# Editing a nanobody against an MmcQ/YjbR family protein

The starting design is a 122-residue nanobody (VHH) aimed at an MmcQ/YjbR family DNA-binding protein from Alteromonadaceae.

Target sequence: MNFEHFIQPFITSEELALSTMMGTSCLRFKGEFVSMYFAKEESLIVKLSPNRVNELIENGEGYEFNYTKKRFKEWVLIPLDFEESFGGYVDEAIDYAKLKVD

Starting nanobody: EVQLQASGGGFVQPGGSLRLSCAASGSTDSIDNIGWFRQAPGKEREFVSAIDLENPSTSYYADSVKGRFTISRDNSKNTVYLQMNSLRAEDTATYYCAPPLVELDDDSDDYWGQGTQVTVSS

Folding the sequences together gives this model.
């Protein structure tokens, strides 16, 4: 999965930017984390409200993210199997980031 | 749960050197990387350097510190070091160490601890 190529159409304003963390590209809105591809789990990470994350998990569309034995309640792993849906989830995550910054 | 403690800060003149330490304790088996971050008053926290604990030859540096800072690991002590040479006034900040993805999560603010102060002034 080439995240930098995939994500480029979504960068439609100066407020949306790619940053690199440890060789991995992350999409941010005014500095707020939006999305990245997490190769270790072959999944897209999108940041959404905790309720929306739980809904996706309950519907079988995503998995919870745990890091250093802490669950990240706003993060959901969307498996590469659902790649056709990635664009929609990125749009949702951008909208969520706008609300958090506002 | 894992605990990371940064130490080794201090006062130094421009051009000087300091070595910071990041000691890991607790449940360290879940940590894949350790990163250094810094925050100056009135600024956002920024990435400084990181090391992959499974492949320590793989290390990362912010452009502003490349060639001056070196990250390394003590294999026997679960400790990561940041050797800071050729220090400048703009390196003045509180330095923190953390597993890097914590920086991207809003709910992990408690993780950052007190950090260690580095002050570069003549």
């Amino acid at each position: 999965m080439n995240f930098e190529h995939f994500i480029q159409p979504f960068i439609t304003s100066e407020e949306l930017a790619l940053s690199t963390m440890m060789g991995t590209s992350c999409l941010r809105f005014k500095g707020e984390f939006v999305s990245m591809y997490f190769a270790k789990e072959e999944s897209l990470i999108v940041k959404l409200s905790p309720n929306r994350v739980n809904e996706l998990i309950e519907n079988g569309e995503g998995y919870e993210f745990n890091y250093t034995k802490k669950r990240f309640k706003e993060w959901v792993l969307i498996p590469l199997d659902f790649e056709e849906s990635f664009g929609g989830y990125v749009d949702e995550a951008i909208d969520y980031a706008k609300l958090k910054v506002d | 749960e894992v605990q990371l403690q940064a130490s080794g800060g201090g006062f130094v003149q421009p051009g000087g050197s300091l070595r910071l330490s990041c000691a890991a304790s607790g449940s360290t088996d879940s940590i894949d990387n350790i990163g250094w971050f810094r925050q100056a008053p009135g600024k956002e926290r920024e990435f400084v350097s990181a090391i992959d604990l499974e492949n320590p030859s793989t290390s990362y540096y912010a452009d502003s510190v490349k060639g001056r800072f070196t990250i390394s690991r003590d294999n026997s002590k679960n400790t990561v070091y940041l050797q800071m040479n050729s220090l400048r006034a703009e390196d003045t900040a509180t330095y923190y160490c953390a597993p890097p993805l914590v920086e991207l999560d809003d709910d992990s603010d408690d993780y950052w601890g007190q950090g260690t102060q580095v002050t570069v002034s003549s």

Residues are numbered sequentially along each chain, without an antibody numbering scheme. All structures here are predicted, and every verdict on binding is computed from them rather than measured.

The nanobody makes most of its contacts through CDR3. Its L101 and L104 lie against hydrophobic target side chains, while E103 forms a salt bridge with target R28, and D106 with target K47 and K100. CDR1 meets the target loop carrying Y67, T68 and K69, and residues from CDR2 and the framework gather around target M22.

Each candidate is made from the reference, the best design so far, and compared with it. Edits are always to the nanobody.

## CDR3 and the target loop around T68

The first candidate combines L101->Y and L104->I in CDR3, and its predicted affinity is far lower. In the reference, L101 rests against target M36, F65 and Y67, and L104 against target M21, F33 and W75. The edited nanobody cannot be placed reliably. Either the added bulk or the altered branching could disturb the fit, and neither edit is kept.

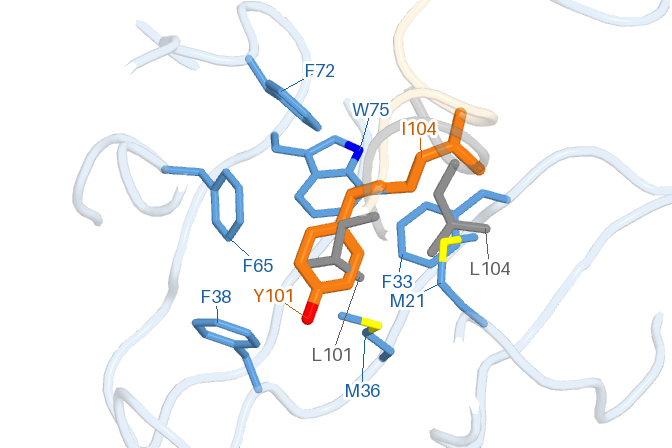
L101->Y and L104->I near target M21, F33, F65 and W75, with old side chains in gray, new ones in orange and target residues in blue. Each close-up shows one of several predicted models, with close polar atoms joined by dashes; the description keeps to bonds found in a majority of the models.

With S27->T in CDR1 and Y111->R in CDR3, the modelled interface improves. Y111 has no consistent partner, whereas the long, polar arginine donates a hydrogen bond to target T68. T27 gives up the serine's contact with target K69. Elsewhere, nanobody F47 gains target M21, while D32 and V102 loosen their hold on target Y67. The new hydrogen bond is a plausible cause, though the edits are not tested separately. Both enter the reference.

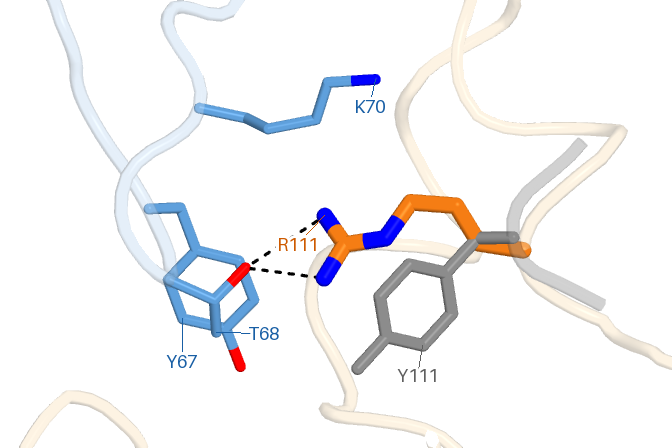
Y111->R with target Y67, T68 and K70.

L101->Y on its own sends predicted affinity far lower. The reference leucine sits among target F38, F65 and Y67, with a backbone hydrogen bond to Y67, but the tyrosine version finds no dependable pose. This edit alone is thus enough to upset the complex, perhaps because a rigid ring fits poorly among those aromatics. Leucine stays.

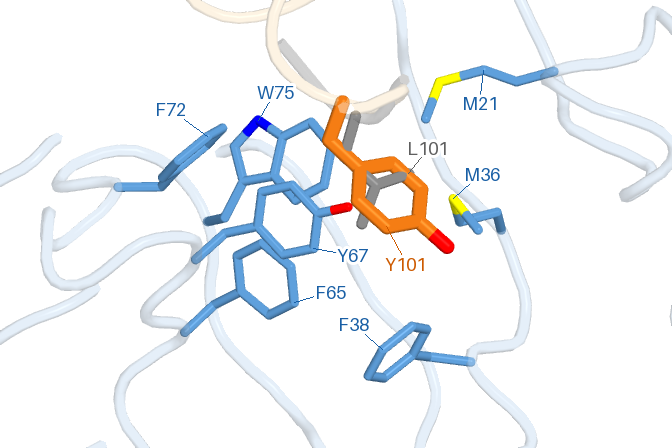
L101->Y among target F38, F65, Y67 and W75.

Pairing V102->F with D105->L in CDR3 makes the modelled interface deteriorate sharply. V102 only grazes target Y67, and D105 lies against target F72, close to the like charge of target E74. Hydrophobic replacements might seem suited to these aromatic neighbours, yet the placement becomes uncertain. The pair is discarded without showing which edit is responsible.

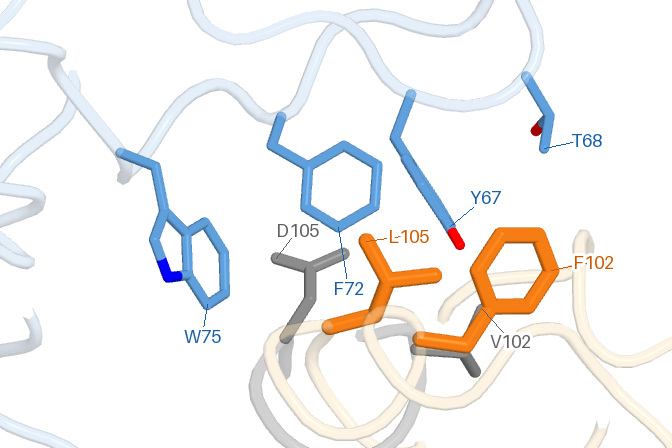
V102->F and D105->L beside target Y67, T68, F72 and W75.

For D105->K, predicted affinity is much lower. Reversing the charge could in principle turn repulsion from target E74 into attraction, but no credible complex emerges. The aspartate, which is retained, may matter in ways its contacts do not show, such as shaping CDR3.

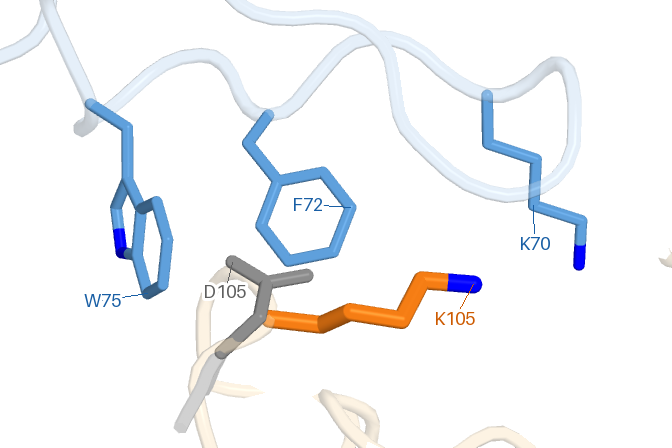
D105->K near target K70, F72 and W75.

## CDR1 position 30 and the middle of CDR3

The modelled interface deteriorates with S30->A in CDR1. Alanine touches target T68 and K69 just as serine does, so the contacts do not explain the loss. The missing hydroxyl may matter at this polar patch, and the edit is dropped.

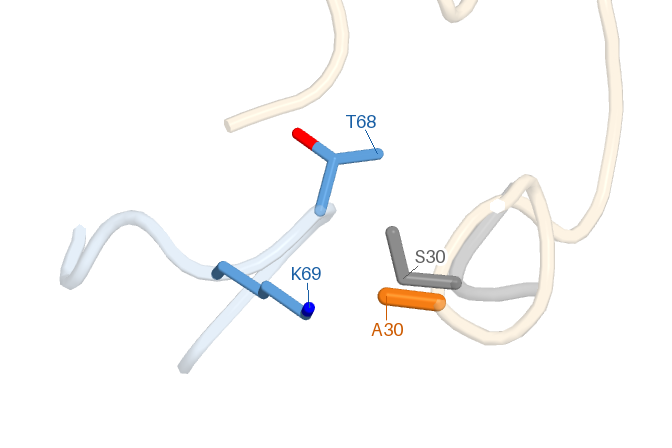
S30->A against target T68 and K69.

Together, E103->L and L104->I give a far lower predicted affinity. Uncharged L103 forfeits the salt bridge to target R28 and finds no lasting partner. I104 keeps the leucine's hydrophobic neighbours and adds a backbone hydrogen bond to R28. Nearby, nanobody L101 loses its backbone bond to target Y67, and D105 moves off target F72 toward target K47 and E32. The lost salt bridge is a likely contributor, though the edits are not separated. Neither carries forward.

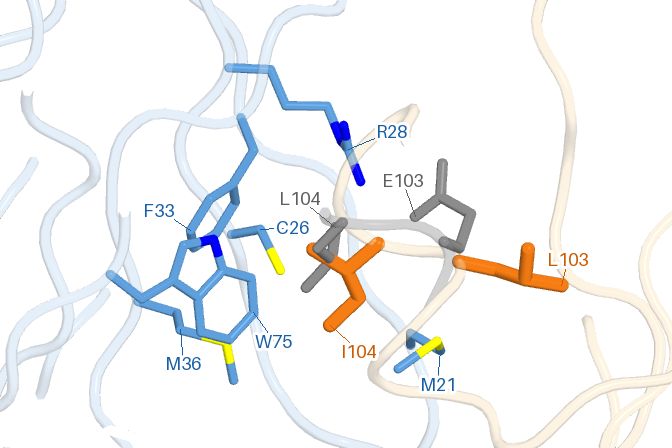
E103->L and L104->I with target M21, R28, F33 and W75.

Predicted affinity is higher with S30->Y. The partners are still target T68 and K69, but tyrosine offers a broad ring for them to lie against and, like serine, carries a hydroxyl. Either feature may help. Nanobody D32 also trades its salt bridge with target K40 for a hydrogen bond to target Y67. Y30 joins the reference.

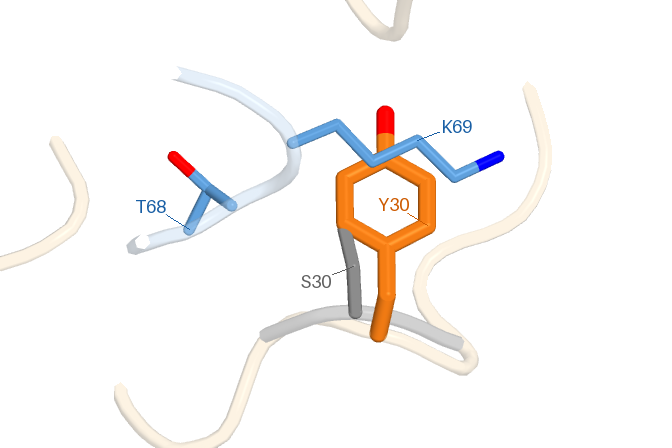
S30->Y against target T68 and K69.

Changing that residue again, Y30->R, makes the modelled interface deteriorate greatly. Arginine holds neither target T68 nor K69, possibly because the lysine repels it. Nanobody D32 switches back from target Y67 to K40, and framework residues F37 and F47 lose target M21. Length alone evidently does not replace the tyrosine, which remains.

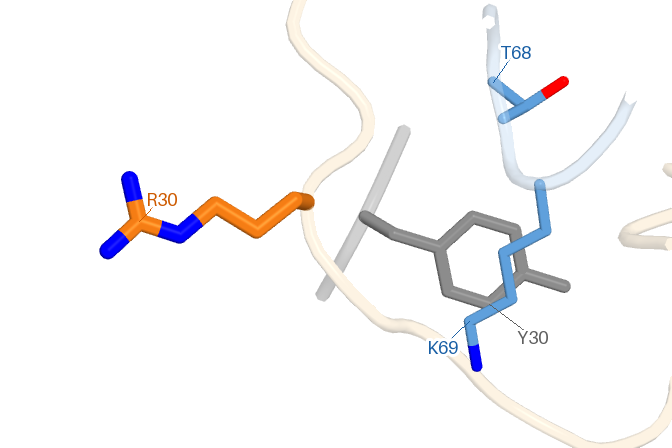
Y30->R near target T68 and K69.

## The target's methionines and R28

A candidate carrying P100->M and E103->K in CDR3 has a much lower predicted affinity. In the reference, P100 nestles against target M21 and M22, and E103 pairs with target R28. No reliable pose survives the change. Methionine removes proline's backbone restraint and lysine puts a positive charge where an arginine is the partner, so either could be harmful. Both are set aside.

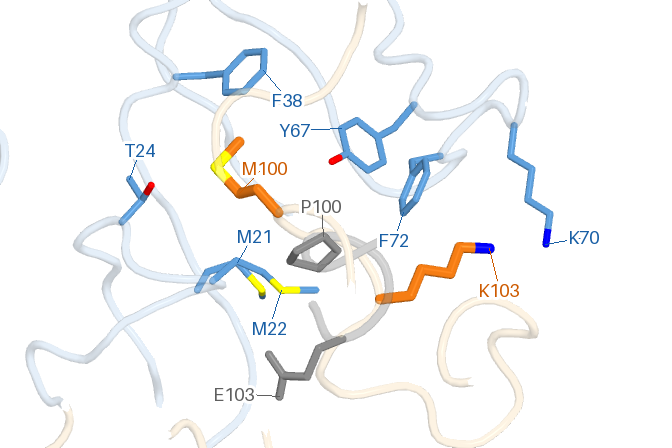
P100->M and E103->K with target M21, M22, F38 and Y67.

When A50->L in CDR2 accompanies E103->R, the modelled interface deteriorates severely. The small A50 touches target M22, where leucine may lack room, and R103 would be expected to repel target R28. With the pose uncertain, both explanations remain conjecture, and the reference is unchanged.

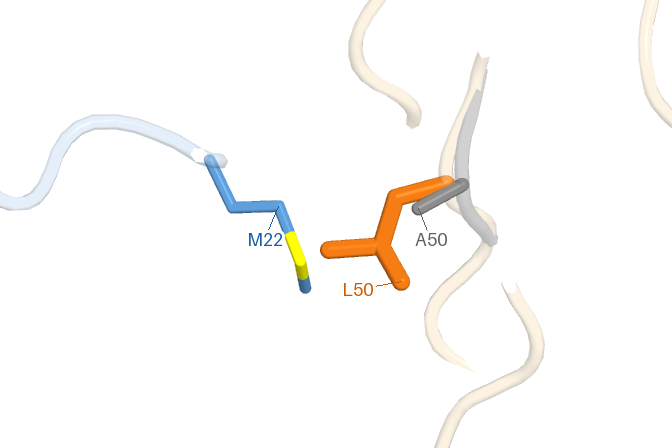
A50->L beside target M22, with the variant laid onto the earlier design's pose.

## CDR3 against the target's aromatic side chains

D105->W leaves predicted affinity far lower. Tryptophan could conceivably stack on target F72, which the aspartate touches, but the candidate has no well-defined binding position and is dropped. A large aromatic ring serves here no better than a positive charge.

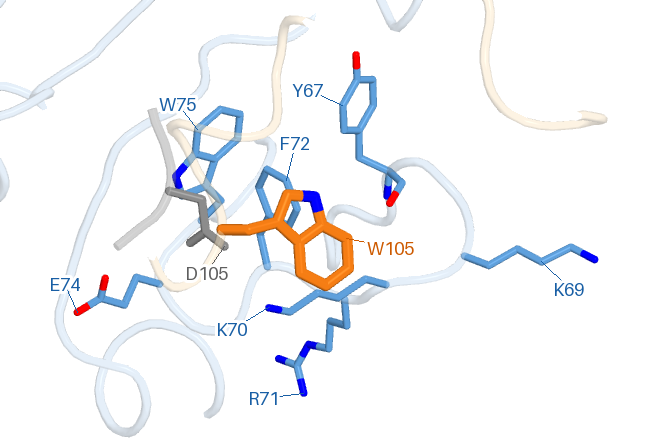
D105->W near target K70, F72, E74 and W75, with the variant laid onto the earlier design's pose.

The modelled interface deteriorates markedly under L101->I. Isoleucine still reaches target F65, Y67 and W75, but loses target M36 and the backbone hydrogen bond to Y67. Further away, nanobody F37 and F47 release target M21, and I31 replaces Y30 against target T68. Since isoleucine matches leucine in size, its branch next to the backbone may be what disturbs the fit. Taken with the tyrosine result, this suggests a need for leucine's particular shape, and L101 stays.

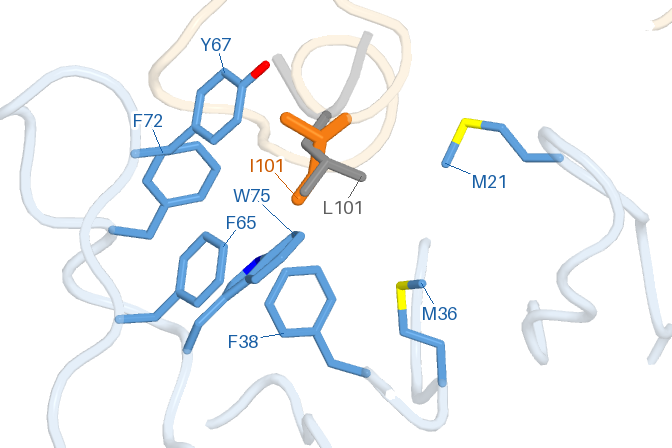
L101->I among target M36, F65, Y67 and W75.

L104->Y yields a higher predicted affinity. Tyrosine keeps the leucine's contacts with target M21, F33, M36 and W75 and extends to target C26 and R28. This hollow on the target's strands appears to have room for a ring, which probably fills it more completely. In CDR1, I31 gains target T68 while D32 loses its hydrogen bond to target Y67. The reference now includes Y104.

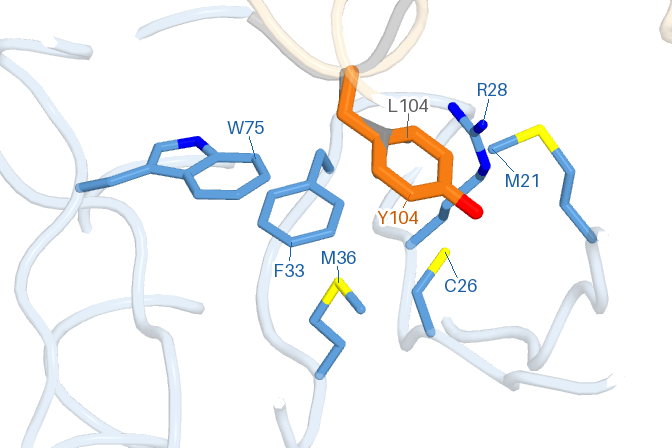
L104->Y among target M21, C26, R28, F33, M36 and W75.

With D105->T, predicted affinity is much lower. Threonine is compact and polar and would remove the like charge near target E74, yet the nanobody again cannot be placed with confidence. Positive, aromatic and small neutral replacements all fare badly, which points to a need for aspartate itself, although its contact with target F72 does not explain why. D105 is kept.

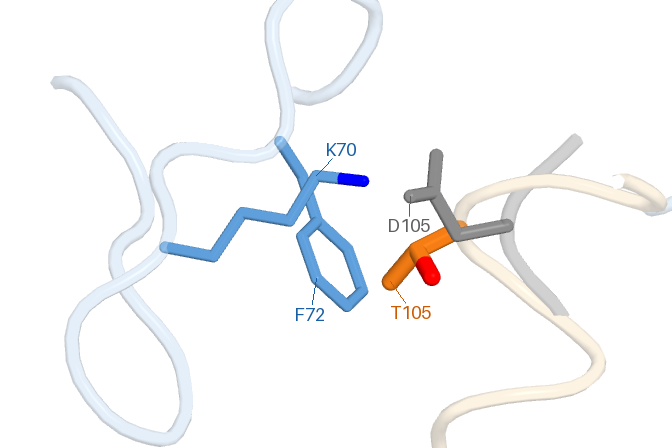
D105->T near target K70 and F72, with the variant laid onto the earlier design's pose.

## Around target K40 and Y67

The CDR1 edit D32->Y causes the modelled interface to deteriorate steeply. The aspartate only brushes target Y67, whereas tyrosine lies against target F38, K40 and Y67 and hydrogen-bonds to target E41. Other new contacts appear, including a salt bridge from nanobody D52 to K40. However, nanobody E103 loses its salt bridge with target R28, and Y30 loses target T68. The ring may win its local contacts by shifting the nanobody away from more valuable ones. It is not adopted.

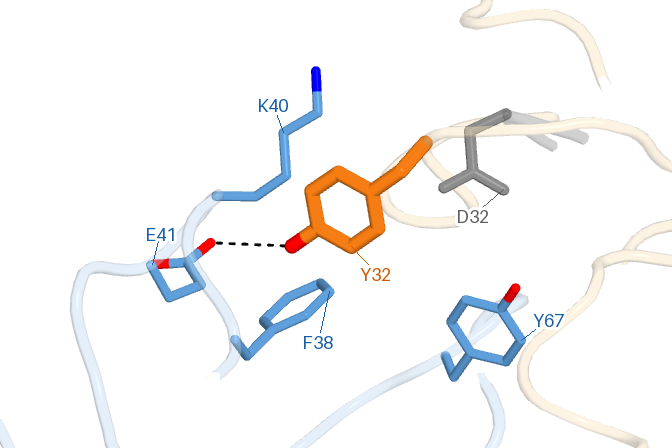
D32->Y with target F38, K40, E41 and Y67.

For D32->E, predicted affinity is lower. The longer acid reaches target K40 and forms a salt bridge, so the contacts alone do not account for the decline. An exposed ion pair may repay too little of the cost of fixing flexible side chains. The reference keeps the shorter aspartate.

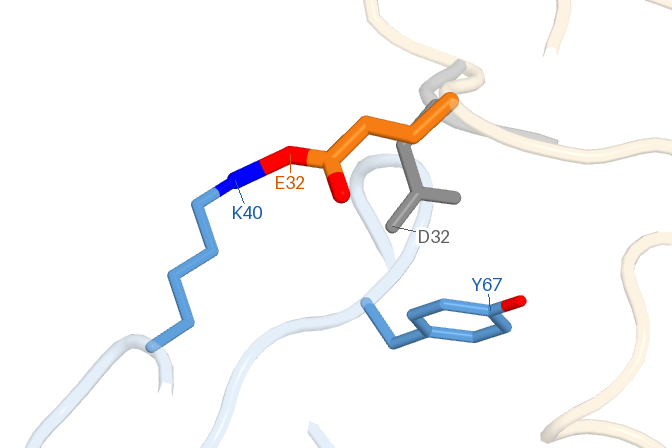
Nanobody D32->E near target K40 and Y67.

After P99->I in CDR3, the modelled interface deteriorates drastically. Proline rests against target Y67 and T68, while the isoleucine version has no trustworthy pose. Both residues are nonpolar, so proline's contribution may be to set the backbone near the start of the loop. P99 remains.

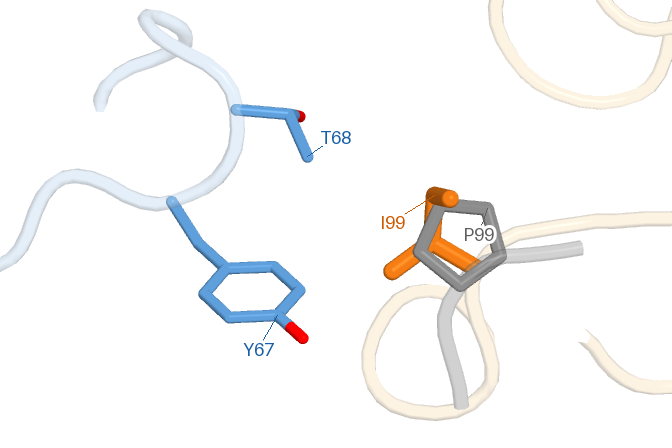
P99->I beside target Y67 and T68.

## What this target wants from a binder

The best design carries S27->T, S30->Y, L104->Y and Y111->R. Its predicted affinity is far higher than that of the start, and its interface is modelled with confidence.

Final nanobody: EVQLQASGGGFVQPGGSLRLSCAASGTTDYIDNIGWFRQAPGKEREFVSAIDLENPSTSYYADSVKGRFTISRDNSKNTVYLQMNSLRAEDTATYYCAPPLVEYDDDSDDRWGQGTQVTVSS

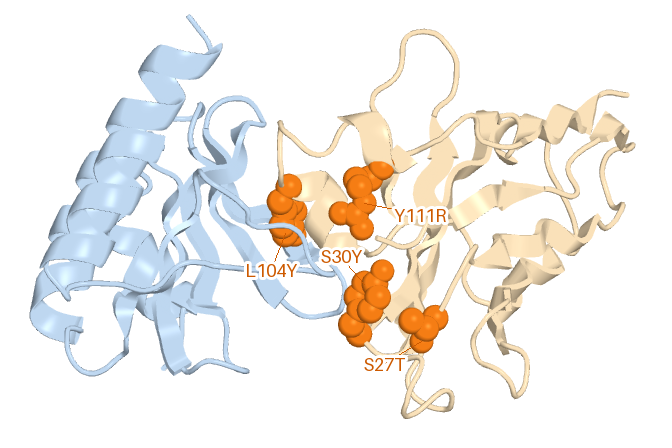
The whole final complex, with the target in pale blue, the nanobody in pale orange and side chains that differ from the start as orange spheres.

The predictions favor a CDR3 with distinct hydrophobic anchors: leucine at 101, against target F65 and Y67, and tyrosine at 104, in the hollow lined by target M21, C26, R28, F33, M36 and W75. They also favor proline at 99, aspartate at 105 and, in CDR1, the short aspartate at 32. Tyrosine at 30 suits target T68 and K69. Arginine at 111 adds a hydrogen bond to T68, though its benefit is seen only alongside T27.

Nanobody E103 opposite target R28 looks worth keeping, as do P100, A50 and V102, but these are only ever changed in pairs. D106 at target K47 and K100, and the framework contacts with target M21 and M22, form part of the final interface without having been tested.

The predictions argue against a ring or an early branch at 101, alanine or a positive charge at 30, longer side chains at 32, and replacing D105 merely because it lies near a like charge. They favor added bulk where it extends an existing fit, and a new contact is no assurance of higher predicted affinity.